Nanobody variants against ribosomal protein S18-alanine N-acetyltransferase

The target was ribosomal protein S18-alanine N-acetyltransferase from Actinomycetota.

Target sequence: MTPPLEIRRLTYADLPQVIAVERRAFGTPWSLAMFVLELSKPSGICLAAVREGRIVGYLVCSRYDVVWHVMNVAVDDRLLRGGIATALIERLFSIADGPGERYTLEVRTSNEAAIKLYERFGFRAAGRRQGYYHDNREDAVIMWRVAEEGAPGSAPPPENRAGTAETGAGTAG

Starting nanobody, numbered sequentially rather than by an antibody scheme: QVQLQESGGGLVQAGGSLRLSCAASGSIDSNYKVTWYRQAPGKQREWVATMSASGRTGYASSVEGRFTLSRDNAKNTVYLQMNSLKPEDTAVYYCNLVDVNGKYWGQGTQVTVSS

All structures and binding outcomes here were computed, and none was measured in an experiment.

1. N31L, in CDR1, was predicted to bind better than the starting design and became the template. Asn31 had hydrogen-bonded to the backbone of target Gly44 and rested against Ile45, whereas leucine lay against target Ser43. The pose shifted, bringing binder Thr50 onto target Pro99 and breaking the hydrogen bonds from binder Arg56 and Asn101 to the target backbone. A nonpolar side chain may suit this spot, although the rearrangement made the cause hard to isolate.

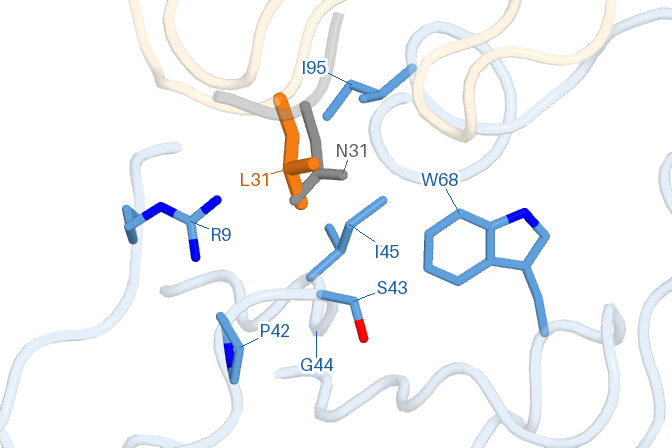
N31L near target Ser43, Gly44 and Ile45, with the old side chain gray, the new one orange and target residues blue. Here and below, any dashes link polar atoms that lie close in one sampled model; a bond that most other predictions lack is treated as absent in the text.

2. S54Y and G58L in CDR2, with N101K in CDR3, gave a large predicted loss, and the template was kept. Tyr54 reached target Ser43 and Trp68 while staying against Arg63, but lacked serine's hydrogen bond to Glu101. Leu58 leaned on target Pro99, and the backbone of Lys101 bonded to target Arg91. As the pose moved, binder Leu31, Trp47 and Thr50 each lost a contact. The added bulk may have displaced the nanobody, but no single edit could be blamed.

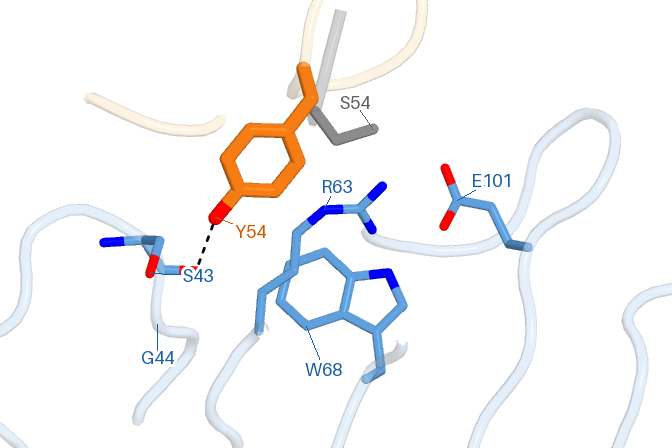
S54Y with target Ser43, Arg63, Trp68 and Glu101.

3. K103L, in CDR3, ranked about level with the template and was not retained. Lys103 had only grazed target Ser94. With leucine, a backbone-to-backbone hydrogen bond formed to Glu166 in the target's C-terminal tail. Such a bond needs no particular side chain, and the tail is probably flexible, which may explain why it brought no benefit.

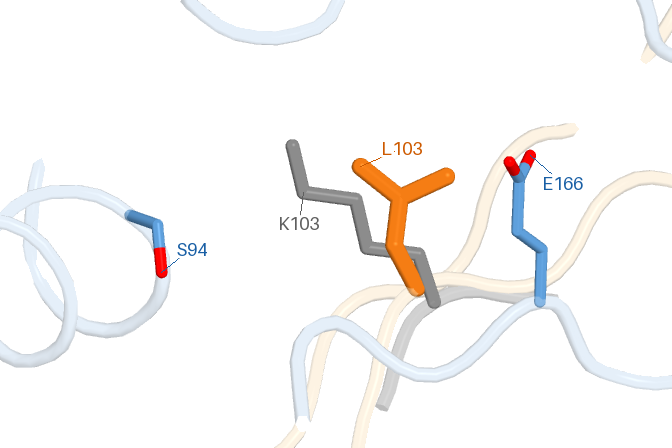
K103L with target Ser94 and Glu166.

4. The variant combining D29W, S52V and V98I, an edit in each CDR, was expected to be a weaker binder and was set aside. Trp29 lay against target Arg9 but could not keep aspartate's salt bridge. Val52 touched target Asp97 and Glu101 without serine's hydrogen bond, and Ile98 kept target Ser94 while losing Ile95. The pose shifted, adding contacts at binder Leu31, Lys33 and Ala53 and removing others at Trp47 and Thr50. Losing the charge pair was a plausible cost, though it was never tested alone.

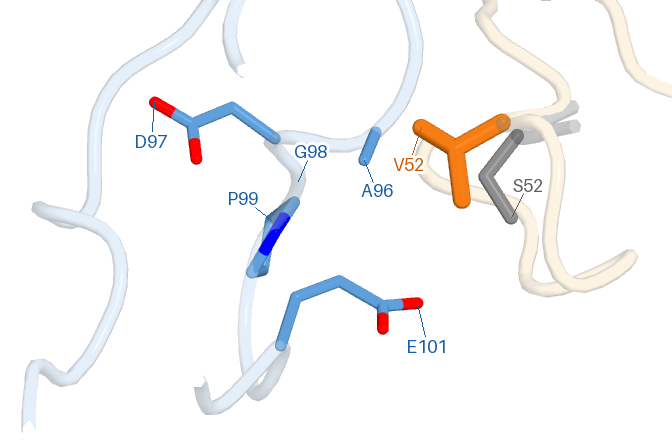
S52V with target Asp97, Pro99 and Glu101.

5. V100A, in CDR3, produced a predicted gain and was carried forward. Valine had touched target Arg9, Leu47 and Ile95; alanine kept only the Arg9 contact, along with the hydrogen bond from its backbone to Arg91. The nanobody then settled differently. Its Leu31 reached target Gly44, Lys33 met Ile95, and Asn101 regained its bond to the Arg9 backbone, while Thr50 left Pro99. The smaller side chain apparently let the surrounding residues seat better, outweighing its own lost hydrophobic contacts.

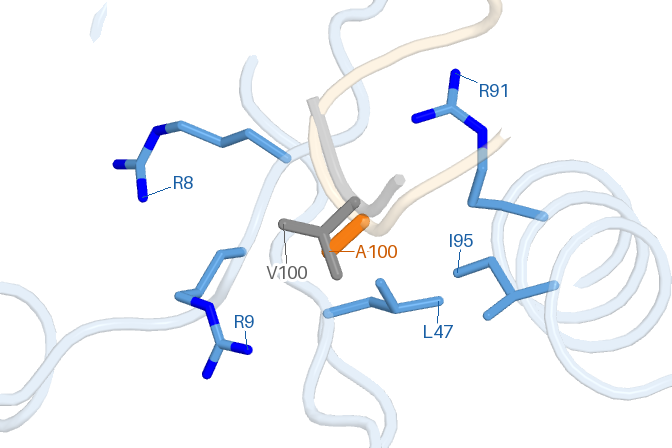
V100A with target Arg9, Leu47, Arg91 and Ile95.

6. L31F ranked lower, so leucine stayed in the template. Phenylalanine preserved the contacts with target Ser43 and Gly44 and extended to Ile45 and Trp68, with no losses seen elsewhere. The contacts did not explain the result, although a rigid aromatic ring may fit this surface less comfortably than leucine.

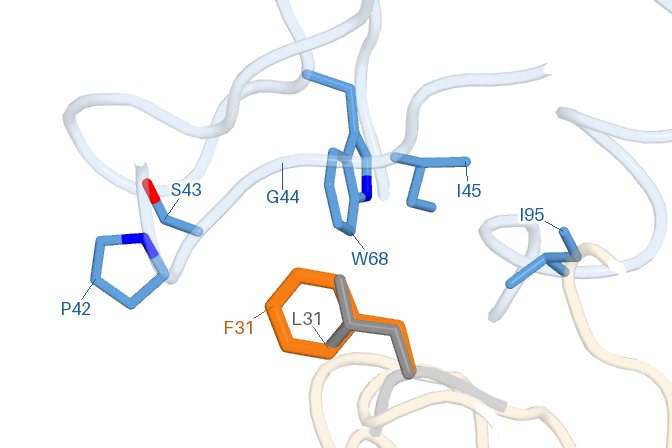
L31F with target Ser43, Gly44, Ile45 and Trp68.

7. G58A left predicted binding essentially unchanged and was not adopted. The new methyl group rested on target Pro99, which glycine had only brushed. Binder Arg56 also gained contact with Pro99 and a hydrogen bond to its backbone, and Lys33 bonded to the backbone of target Asp97. Alanine was evidently tolerated here, but these additions along the target's loop brought no clear advantage.

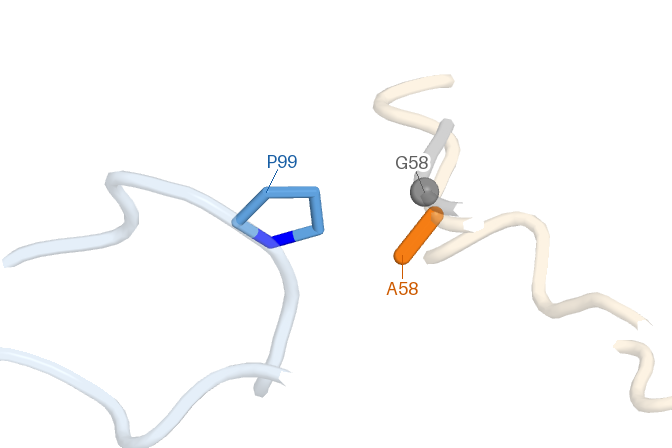
G58A beside target Pro99.

8. A53I, in CDR2, was predicted to bind much worse, and the template stood. Alanine had sat against target Ile95, and isoleucine reached Ile45 and Trp68 as well. Although binder Lys33 gained a bond to the Asp97 backbone, Leu31 lost target Gly44, Ser54 lost Arg63, and Arg56 no longer lay against Glu101. Isoleucine matched the hydrophobic character of the patch, but its branched bulk probably pushed neighbouring residues off the surface.

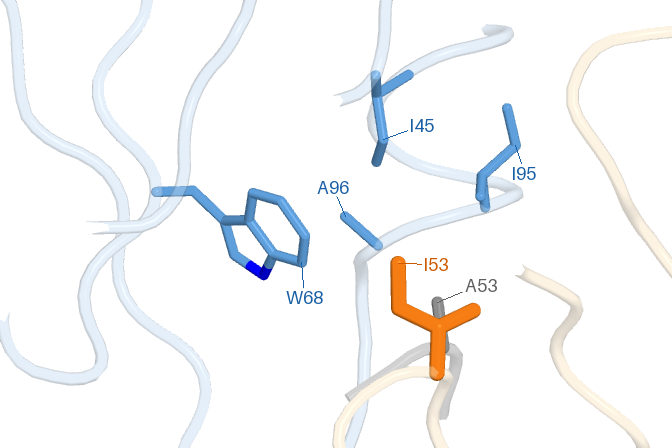
A53I with target Ile45, Trp68 and Ile95.

9. With N101I came a large predicted loss, and asparagine was kept. Asn101 had hydrogen-bonded to the backbone of target Arg9, something an isoleucine side chain cannot do, and its replacement made only glancing contact with target Ile7 and Arg91. Binder Lys33 also lost target Ile95, while Arg56 gained Pro99. The likeliest reading was that a useful polar link had been removed without any substantial hydrophobic contact in return.

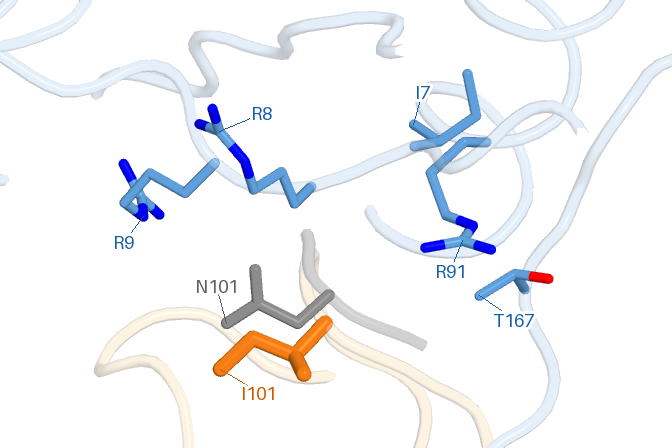
N101I with target Ile7, Arg9 and Arg91.

10. A100W ranked far below the template and was discarded. Tryptophan maintained the contact with target Arg9 and the backbone bond to Arg91, and spread across Ile45, Cys46 and Leu47. Elsewhere, binder Lys33 and Ala53 both came off target Ile95 and Leu31 left Gly44, despite new links from Lys33 to Asp97 and Thr50 to Pro99. As with valine, extra volume at this position seemed to come at the expense of the neighbouring loops.

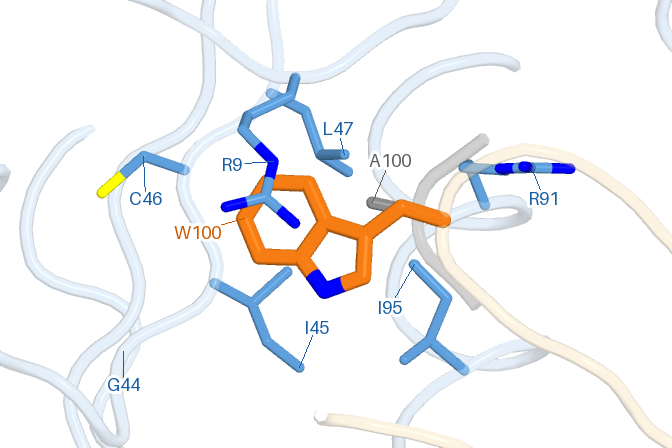
A100W with target Arg9, Ile45, Cys46, Leu47 and Arg91.

11. D99Q, in CDR3, was expected to bind about as well as the template, which remained in place. Aspartate had skimmed target Arg91 and Ile95; glutamine did likewise and also brushed Arg9. Framework Trp105 picked up a contact with target Pro156. Neither side chain at position 99 engaged the target firmly, so the negative charge appeared dispensable even with arginines nearby.

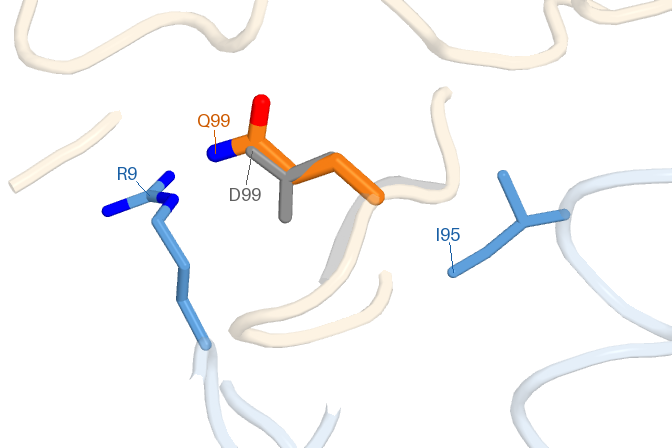
D99Q with target Arg9 and Ile95.

12. S52A, S54G and R56S, all in CDR2, together ranked higher, and this variant became the template. Ala52 and Gly54 gave up the serines' hydrogen bonds to target Glu101 and touched the surface only lightly. Arg56 had bonded to the backbone of target Gly100 but sat near the like charge of Arg63. Ser56 instead hydrogen-bonded to Glu101 and the Pro99 backbone, nestling against both residues. Binder Leu31 gained target Ile45, and Lys33 bonded to the Asp97 backbone. Less crowding and relief of charge repulsion could both have helped, but the credit belonged to the edits as a set.

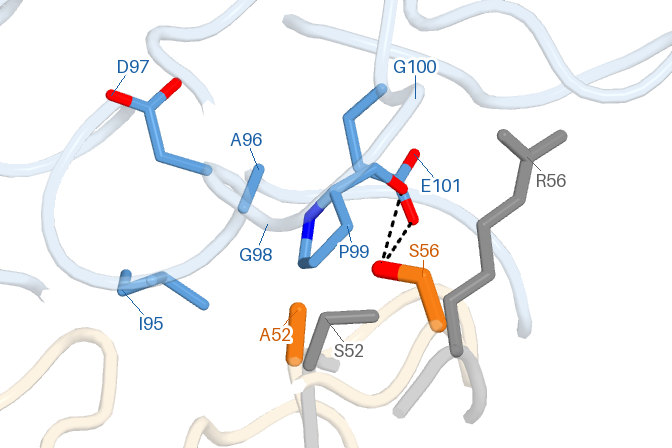
R56S and S52A with target residues Ile95 through Glu101.

13. A52N was predicted to be a weaker binder, leaving alanine in place. Where alanine had made only light contact, asparagine lay against target Asp97 and hydrogen-bonded to Glu101 and the backbones of Ala96 and Asp97. However, binder Ser56 no longer sat snugly against Pro99 and Glu101, and framework Trp47 lost target Gly150. The new bonds apparently did not repay that disruption or the cost of stripping water from a polar amide.

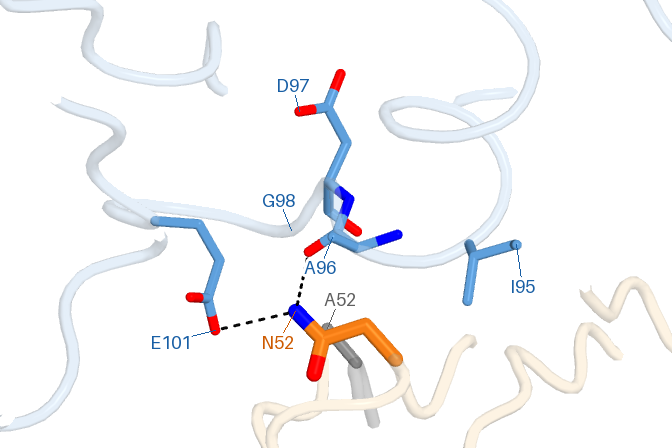
A52N with target Ala96, Asp97 and Glu101.

14. Editing CDR3 with A100L, N101D and K103N led to a predicted loss, and the template was unchanged. Leu100 added contacts with target Ile45 and Ile95, Asp101 traded the bond to the Arg9 backbone for a salt bridge with that residue, and Asn103 only skirted target Glu166. Binder Thr50, Ala52 and Val98 gained contacts, but Leu31 lost target Ile45, and Ala53 lost both its contact and its backbone hydrogen bond with Ile95. Leu100 thus seemed to take over surface that other loops had used, though its effect was not isolated.

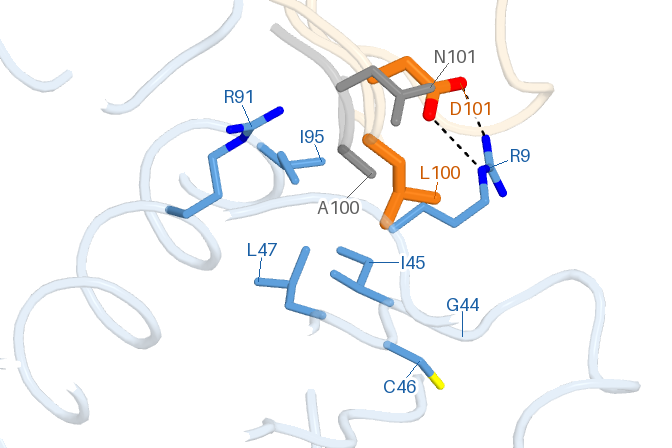
A100L and N101D with target Arg9, Ile45, Arg91 and Ile95.

15. The variant with S30L, V98Q and A100K was expected to be a much weaker binder and was dropped. Ser30 had brushed target Pro42, while Leu30 found no stable partner. Gln98 replaced valine's nonpolar contact with target Ser94 by a hydrogen bond. Lys100 stretched across target Ile45, Leu47 and Ile95 to bond with the Gly44 backbone, and binder Leu31 lost Ile45. A long, positively charged side chain on a hydrophobic patch beside target Arg9 was a plausible liability, but the other edits may have contributed.

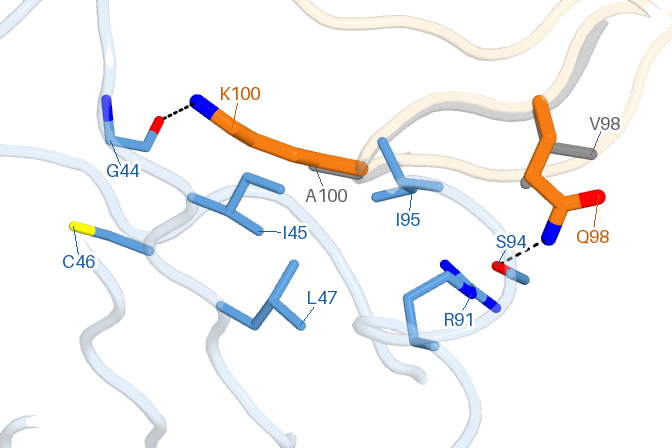
A100K and V98Q with target Gly44, Ile45, Leu47, Ser94 and Ile95.

16. A52F, A53M and G58T together ranked far lower and were not kept. In the template, Ala53 had rested on target Ile95 and shared a backbone hydrogen bond with it, while Ala52 and Gly58 lay lightly along the adjoining loop. The variant could not be placed reliably on the target, so its contacts were unknown. Overfilling CDR2 would fit the earlier results at positions 52 and 53, but remained an inference.

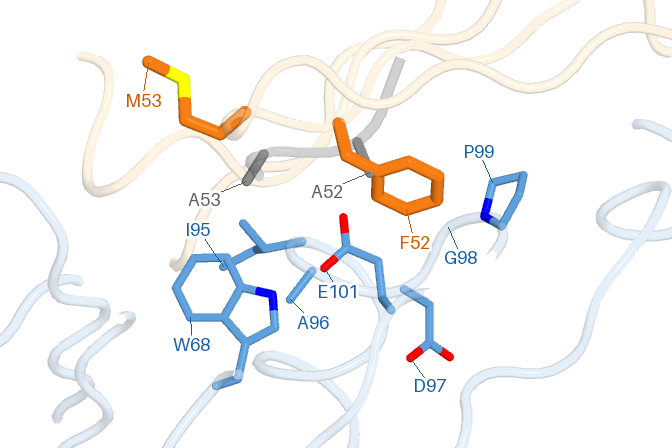
A52F and A53M, laid onto the template's pose, with target Trp68, Ile95, Asp97 and Glu101.

The best design overall was variant 12, carrying N31L, S52A, S54G, R56S and V100A. It ranked far above the starting nanobody, and its interface was modelled with confidence.

Final sequence: QVQLQESGGGLVQAGGSLRLSCAASGSIDSLYKVTWYRQAPGKQREWVATMAAGGSTGYASSVEGRFTLSRDNAKNTVYLQMNSLKPEDTAVYYCNLVDANGKYWGQGTQVTVSS

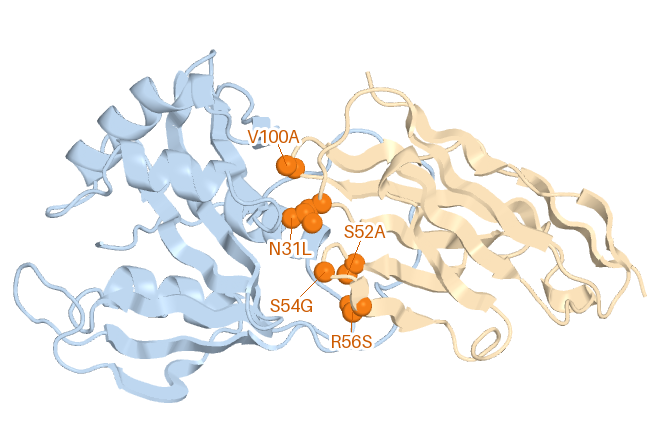
The final complex, with the target pale blue, the binder pale orange and side chains that differ from the start shown as orange spheres.

The predictions favored small side chains where the nanobody approached the target's hydrophobic patch around Ile45 and Ile95. Ala53 belonged against Ile95, and Ala100 beside target Arg9 with its backbone bonded to Arg91. Position 31 did best with a medium-sized aliphatic residue, leucine, over target Ser43 to Ile45. Along the target's Asp97 to Glu101 loop, the preferred CDR2 was compact, with Ala52, Gly54 and a hydrogen-bonding Ser56.

Among the polar contacts, binder Asn101 and its bond to the Arg9 backbone had the clearest support. The modelled interface also used Asp29 for a salt bridge to Arg9, Lys33 for bonds to the Ser94 and Asp97 backbones, and Val98 against Ser94, though none of these was edited alone. Framework Arg45, Trp47 and Trp105 met the target's proline-rich tail and were never varied. Positions 58, 99 and 103 tolerated the single edits tried.

The predictions argued against enlarging positions 52, 53 or 100, placing phenylalanine at 31, or placing isoleucine at 101. On this target, a side chain that gained contacts of its own often cost its neighbours theirs, and the design ranked lower.